The target was the RNA polymerase sigma factor RpoE from Myxococcota.

Target sequence: MFRAELGWVCNTLRRLGVREADVEDAAHDVFVTFHRRLADYDPARPVRAWLGGIAYRVASDHRRRAHVRREFADDTIEVVDPQGGADDALAEKQTRALVLSALQEVQEERRPVLVLHDIDGIAMPAIAESLSIPLNTAYSRLRLARADFRRAVERLRAQEQA

Starting minibinder sequence: SEEEMANQNAVEYAEMLVYIQKFLFGGKSKEIRETLAEAEKLIKKFAKTGGKDKKLYNQSQALINKVDRLAGTTFADIR

This is the structural model for those sequences.
């Protein structure tokens, strides 16, 4: 159970733009915040909606810290596979990389609604509550995020074929 | 209203899934292209109902799932 949620949180942070070097620290911050707020947690709410809202706030902070550090350290945004294990299908790896890259082209404030709803299947009212935004705002951001994502997929696929 | 927003969201979600599948997998086989064309027809009918006809939605999702099986991957499984 905890190991499944840790993996999900790490993947969510990557989708929200956290650099690989920062993912472990960001995931720690998510669980520290969740633990601190545990007395306020309503067990009737989907735990991933709650974690997703925390992950968005943590991701925003970590992107800001990484942006400030850019002038000091190398600026590398890459997906690193630390395991050279069994061969995976090349097509699946290429599709995963394209989707992750396209997500980074979705406008930052719109991206979490797409990630939490379209990828993770969390209901829109729960997302709006977790992000502290009106429901109609969440739907508007989702519509715009889907447009951003489609354009990004088109652009990145064209680059592969060029 | 909340119901209207949810109905419209269901239409837009189905449209996005088919669009992405067509763009990514449309070149893999004739069966995929034919399944996507059928899904597009159902989604157009669904959109004309304002997202109210859950039978059309479910039928379109079944075709989208078939494309995922034929392609060997899904948008949601690309973690």
């Amino acid at each position: 159970m905890f190991r499944a949620e840790l993996g999900w949180v790490c993947n969510t942070l990557r989708r929200l733009g956290v650099r690989e070097a920062d993912v472990e620290d960001a995931a720690h911050d998510v669980f520290v915040t969740f633990h601190r707020r545990l007395a306020d947690y309503d067990p009737a709410r989907p735990v991933r909606a709650w974690l997703g809202g925390i992950a968005y706030r943590v991701a925003s902070d970590h992107r800001r810290r990484a942006h400030v550090r850019r002038e000091f350290a190398d600026d590398t945004i890459e997906v690193v596979d630390p395991q050279g294990g069994a061969d995976d299908a090349l097509a699946e790896k290429q599709t995963r990389a394209l989707v992750l890259s396209a997500l980074q082209e979705v406008q930052e404030e719109r991206r979490p609604v797409l990630v939490l709803h379209d990828i993770d299947g969390i209901a829109m009212p729960a997302i709006a509550e977790s992000l502290s935004i009106p429901l109609n705002t969440a739907y508007s951001r989702l519509r715009l995020a889907r447009a951003d994502f489609r354009r990004a997929v088109e652009r990145l696929r064209a680059q592969e074929q060029a | 209203s909340e119901e209207e927003m949810a109905n419209q969201n269901a239409v837009e979600y189905a449209e996005m899934l088919v669009y992405i599948q067509k763009f990514l997998f449309g070149g893999k086989s004739k069966e995929i292209r034919e399944t996507l064309a059928e899904a597009e027809k159902l989604i157009k009918k669904f959109a004309k109902t304002g997202g109210k006809d859950k039978k059309l939605y479910n039928q379109s999702q079944a075709l989208i799932n078939k494309v995922d099986r034929l392609a060997g991957t899904t948008f949601a499984d690309i973690r």

All structures and binding effects described here were predicted by computation, not measured.

The first candidate put aspartate in place of the binder's Arg79, which grazed the target's Asn11, Arg15 and Asp120. Built from the starting design, the initial template, it was predicted to be a far weaker binder. It could not be placed reliably on the target. Reversing the charge near target Asp120 may have hurt, though such faint contacts hardly explained the loss.

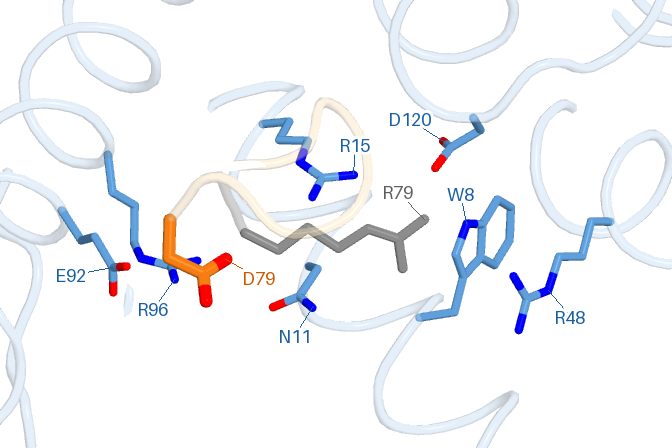
Aspartate in place of Arg79, overlaid on the template's pose, with the old side chain gray, the new one orange, and target residues including Asn11, Arg15 and Asp120 blue. In every panel, a dashed line is a polar contact in that particular model; some don't hold up in repeat predictions, and the text doesn't count them.

Next came alanine in place of Phe75, a residue in the binder's tail loop that rested against the target's Val99, Asp118, Ile119 and Phe149. The computed verdict was strongly unfavorable. No dependable binding mode emerged, probably because a methyl group could not cover this largely nonpolar patch.

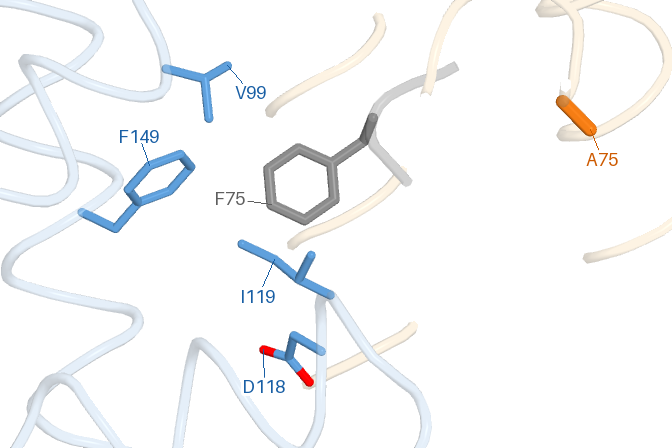
Alanine in place of Phe75, overlaid on the template's pose near target Val99, Asp118, Ile119 and Phe149.

Tyrosine in place of the same Phe75 was paired with leucine in place of Ile78, which touched target Val99. With these included, the binder was expected to fall far short of the template. Its position was uncertain. Burying a hydroxyl or shifting a side-chain branch might each have spoiled a close fit.

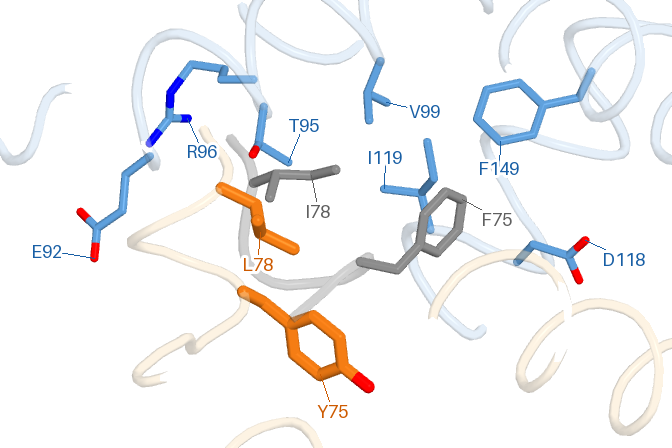
Tyrosine in place of Phe75 and leucine in place of Ile78, overlaid on the template's pose near target Val99, Ile119 and Phe149.

Serine went in place of Tyr13, which lay on the binder's first helix against target Asp118 and Arg146, and lysine in place of Asp77, which brushed target Arg96. When these went in, predicted affinity rose sharply, and the candidate became the template. Ser13 hydrogen-bonded to Asp118, Lys77 made no lasting contact, and the binder's Met16 and Tyr19 reached target Phe149. The helix may have settled differently, but neither mutation could be credited alone.

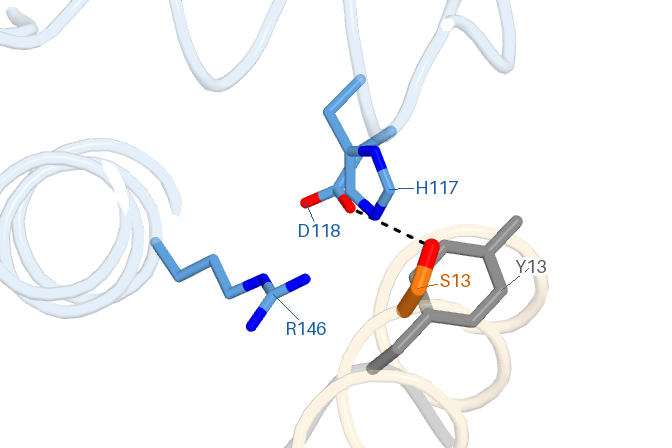
Serine in place of Tyr13, beside target His117, Asp118 and Arg146.

Phenylalanine in place of Ile78 came with leucine in place of Arg79; both old residues now only skimmed the target around Ile119 and Asp120. This candidate was modelled as the stronger binder and became the template. Phe78 lay against target Glu92, Thr95 and Arg96, with a backbone hydrogen bond to Arg96, while Leu79 met target Arg15 and Val99. The binder's Ala76 gained a backbone hydrogen bond to Arg15. Together, the new nonpolar side chains probably anchored a loose tail.

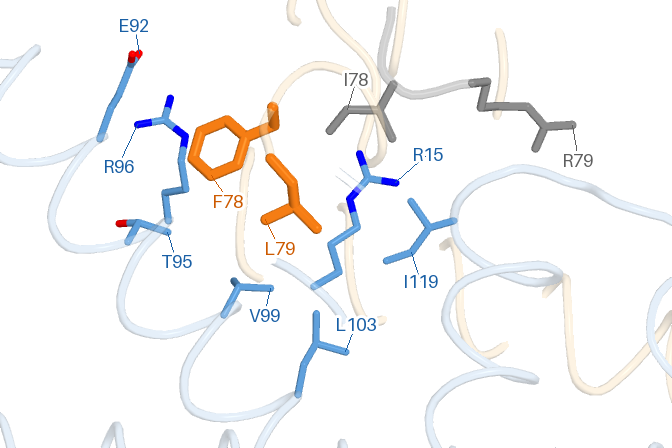
Phenylalanine in place of Ile78 and leucine in place of Arg79 near target Arg15, Thr95, Arg96 and Val99, with the old binder overlaid on the new pose.

For methionine in place of Leu79, which touched target Arg15 and Val99, the predicted verdict was neutral, and leucine stayed. Met79 contacted target Arg96, Val99 and Leu100, apparently trading one set of nonpolar contacts for a comparable one.

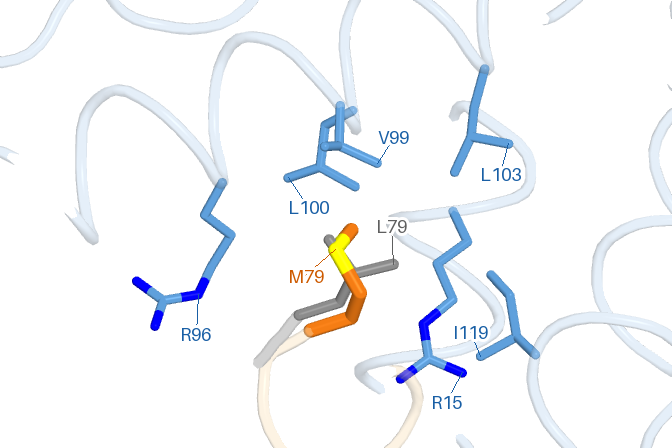
Methionine in place of Leu79, near target Arg15, Arg96, Val99 and Leu100.

Aspartate went in place of Asn9, which hydrogen-bonded to target His117 and Arg146 and leaned on Tyr139. With it came phenylalanine in place of Tyr19, which lay along target Arg150 and hydrogen-bonded to Glu154. With both included, the binder was expected to track the template closely, and neither was kept. Asp9 retained the His117 bond and formed a salt bridge with Arg146, while Phe19 lost its hydrogen bond but touched target Arg150, Val153 and Glu154. Preserving both shapes probably preserved the fit.

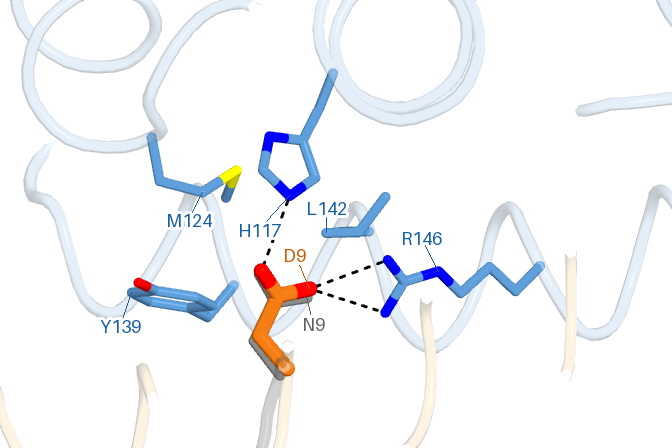
Aspartate in place of Asn9, among target His117, Tyr139 and Arg146.

Arginine in place of that same Tyr19 was combined with leucine in place of Ala76, which touched target Ile119 and bonded to Arg15. With their arrival, computed affinity fell steeply. The binder sat differently, with Arg19 against target Ala91 and Thr95 and Leu76 lacking a steady partner. Repulsion from target Arg150 or crowding at the tail could have displaced it.

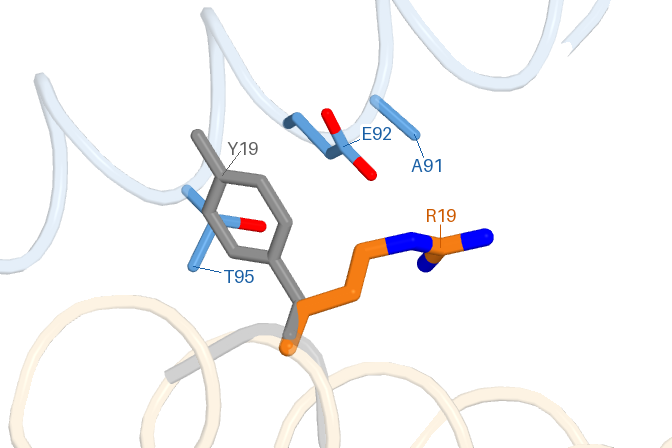
Arginine in place of Tyr19 near target Ala91, Glu92 and Thr95, with the old binder overlaid on the new pose.

Methionine in place of the hydrogen-bonding Asn9 accompanied leucine in place of Glu12, which formed salt bridges with target Arg143 and Arg146. The resulting candidate was predicted to bind far more weakly than the template. It found no convincing position, plausibly because nonpolar side chains could not satisfy this polar, positively charged patch.

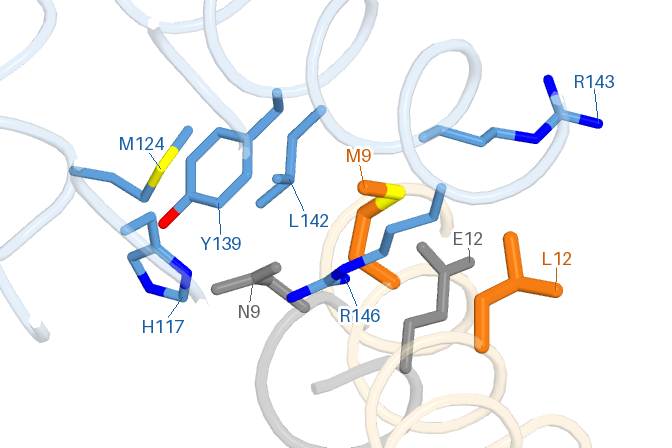
Methionine in place of Asn9 and leucine in place of Glu12, with target His117, Arg143 and Arg146.

Glycine in place of Asn9 was tried with glutamate in place of Phe23, whose ring nestled among target Thr95, Leu98, Val99, Val153 and Arg157. The modelled verdict was heavily unfavorable. Gly9 only grazed target Tyr139, and Glu23 kept Val153 and formed a salt bridge with Arg157. That bridge apparently could not repay the lost packing and hydrogen bonds, and glycine may also have loosened the helix.

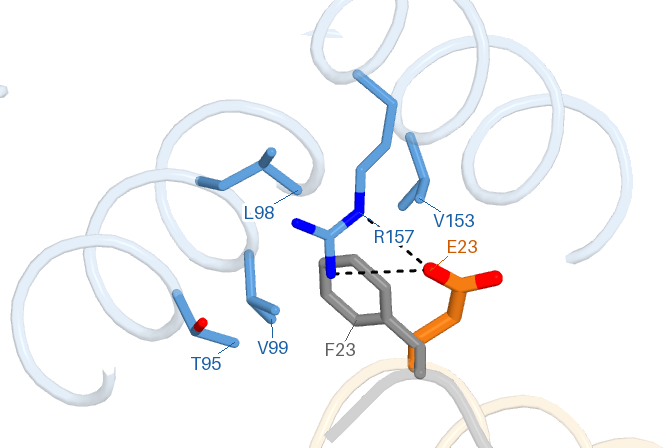
Glutamate in place of Phe23, among target Leu98, Val99, Val153 and Arg157.

Aspartate went in place of both Glu12, the partner of target Arg143 and Arg146, and Tyr19, the partner of target Arg150 and Glu154. Carrying these, the binder was expected to underperform the template. The shorter Asp12 scarcely reached Arg146, while Asp19 formed a salt bridge with Arg150, which seemingly did not offset the combined losses.

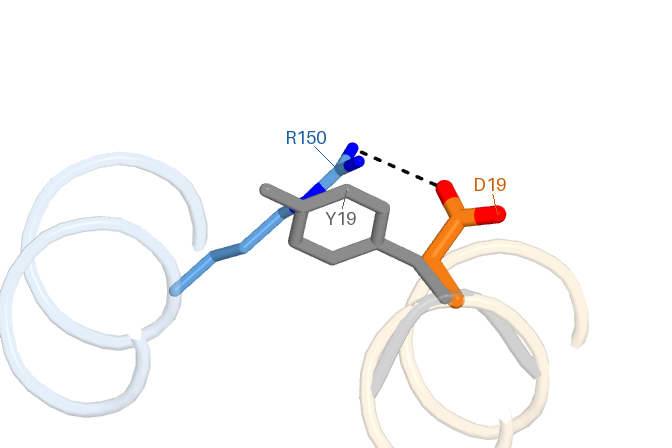
Aspartate in place of Tyr19 beside target Arg150, with the old binder overlaid on the new pose.

Asparagine in place of Phe78, which covered target Glu92, Thr95 and Arg96, came with tryptophan in place of Leu79, the neighbor of target Arg15 and Val99. When they were introduced, predicted affinity fell. Asn78 kept only the backbone bond to Arg96. Trp79 spread as far as target Leu103 and Ile119, but the binder's Phe75 lost Val99. Either the missing ring or the added bulk could have been responsible.

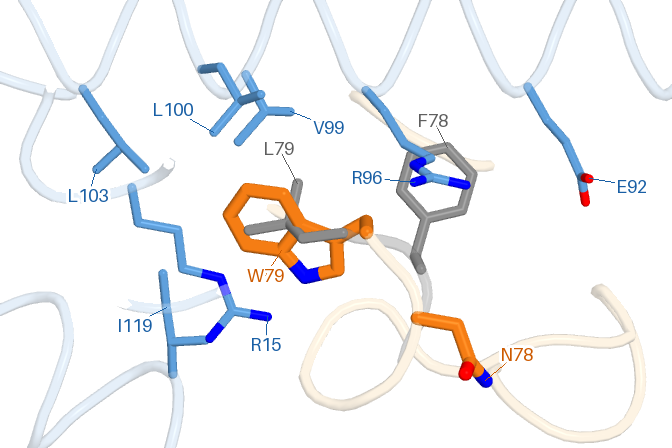
Asparagine in place of Phe78 and tryptophan in place of Leu79, near target Arg15, Arg96, Val99 and Leu103.

Serine went in place of Met5, which rested on target Asn136 and Tyr139, and tryptophan in place of Ser13, now only lightly touching target Asp118 and Arg146. This candidate was computed to be a much weaker binder. It had no trustworthy placement, so lost packing at position 5 and crowding at 13 both remained possible causes.

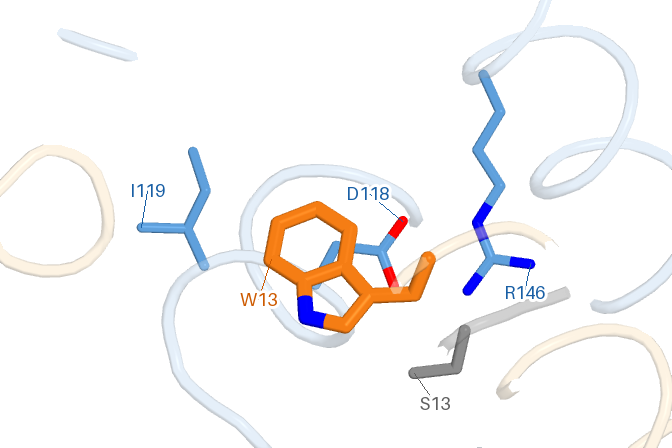
Tryptophan in place of Ser13, with target Asp118, Ile119 and Arg146.

Asparagine in place of Tyr19 and aspartate in place of Phe78 removed the rings lying against target Arg150 and Arg96, respectively. The predicted verdict was strongly unfavorable. No reliable complex emerged, suggesting that small polar groups could not replace broad ring surfaces, even beside charged residues.

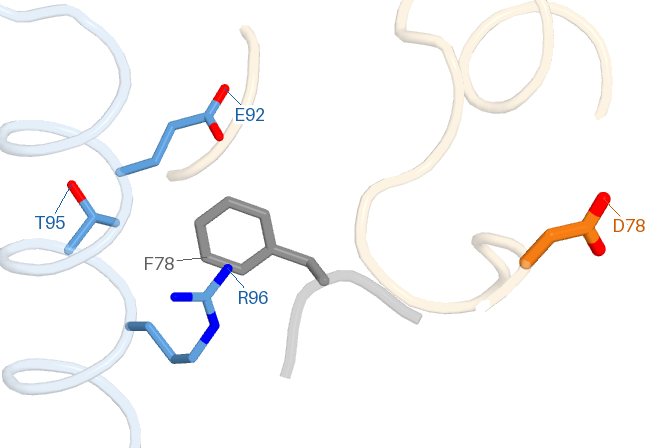
Aspartate in place of Phe78, overlaid on the template's pose near target Glu92, Thr95 and Arg96.

Tyrosine in place of Met5, next to target Asn136 and Tyr139, was paired with aspartate in place of the salt-bridging Glu12. With both present, the binder was expected to roughly match the template, which was retained. Tyr5 kept methionine's partners, and Asp12 again hardly reached target Arg146. Unless Tyr5 compensated, those salt bridges mattered little, and the earlier double-aspartate candidate probably suffered mainly from losing Tyr19.

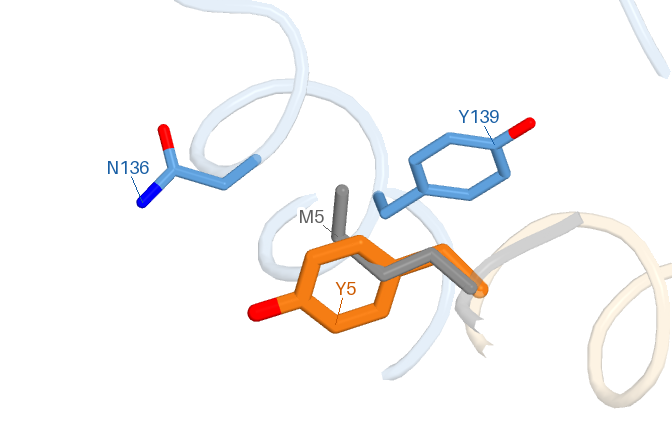
Tyrosine in place of Met5, beside target Asn136 and Tyr139.

Phenylalanine went in place of both Asn9, bonded to target His117 and Arg146, and Leu79, against target Arg15 and Val99. When the rings were added, modelled affinity dropped sharply. Phe9 touched target His117, Met124, Tyr139 and Leu142 without hydrogen bonds, and Phe79 added target Leu100. The binder's Glu2 and Met5 lost their contacts, so bulk at position 9 may have lifted the start of the helix away.

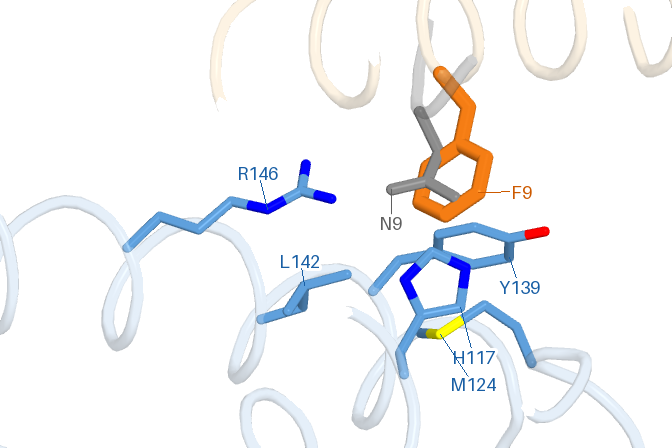
Phenylalanine in place of Asn9, among target His117, Met124, Tyr139 and Leu142.

Serine in place of Glu2, which touched target Leu135, came with isoleucine in place of Glu15, which brushed target Arg150. The candidate was predicted to be far weaker than the template. Its placement was unresolved, and these modest contacts did not explain why, although removing negative charge near an arginine-rich surface may have contributed.

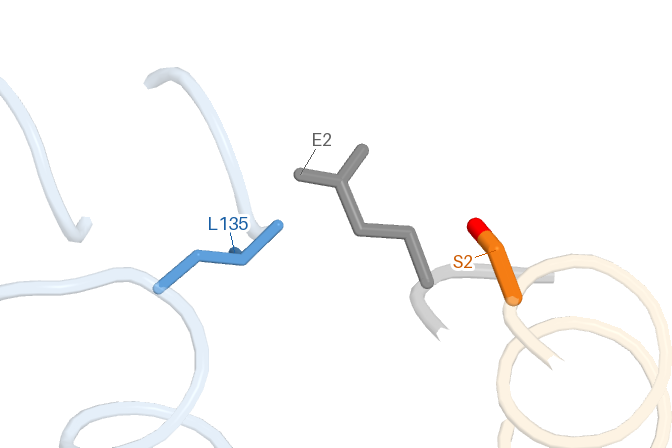
Serine in place of Glu2, with target Leu135.

Tyrosine was put in place of Ser13, which made only glancing contact with target Asp118 and Arg146. The computed verdict was favorable, and this candidate became the template. Tyr13 lay against target His117 and Asp118, probably filling space that serine left open. Because this restored the starting residue, the earlier gain may have come from Lys77, though the tail had changed in between.

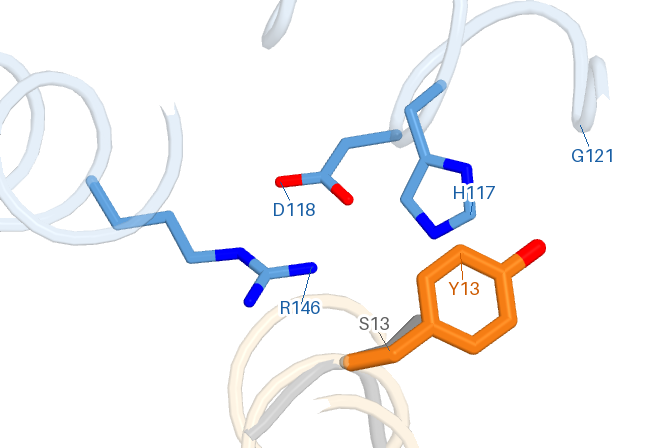
Tyrosine in place of Ser13, beside target His117, Asp118, Gly121 and Arg146.

This was the best design overall, predicted to bind far better than the start through a confidently modelled interface. It carried lysine in place of Asp77, phenylalanine in place of Ile78 and leucine in place of Arg79.

Final sequence: SEEEMANQNAVEYAEMLVYIQKFLFGGKSKEIRETLAEAEKLIKKFAKTGGKDKKLYNQSQALINKVDRLAGTTFAKFL

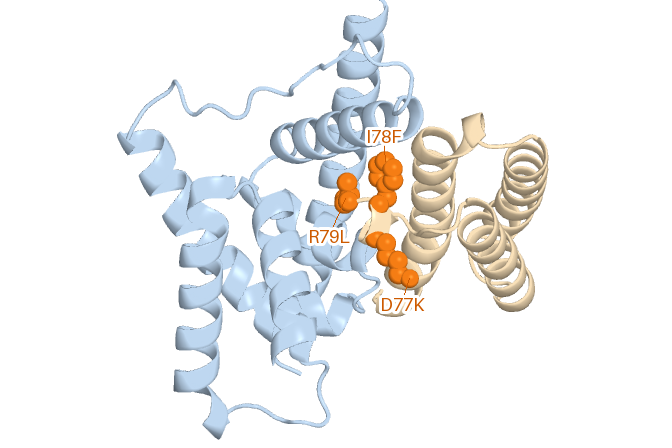
The whole final complex, with the target pale blue, the binder pale orange and side chains that differ from the start as orange spheres.

The predictions favored a binder that held RpoE with both a helix and a nonpolar tail. On the helix, they favored a small hydrogen-bonding residue, asparagine or aspartate, at position 9 for target His117 and Arg146, along with tyrosine at 13 and aromatic rings at 19 and 23. Methionine or tyrosine at 5 covered target Tyr139, the binder's Met16 lay against target Arg146 and Phe149, and glutamates remained at 2, 12 and 15. In the tail, they favored phenylalanine at 75 and 78 and leucine or methionine at 79, gathered around target Arg96, Val99 and Ile119.

The clearest things to avoid were alanine at 75 and aspartate at 79. Paired mutations also argued, less directly, against glycine or large nonpolar residues at 9, and against exchanging the rings at 19, 23 and 78 for charged or small polar side chains, even when a new salt bridge resulted.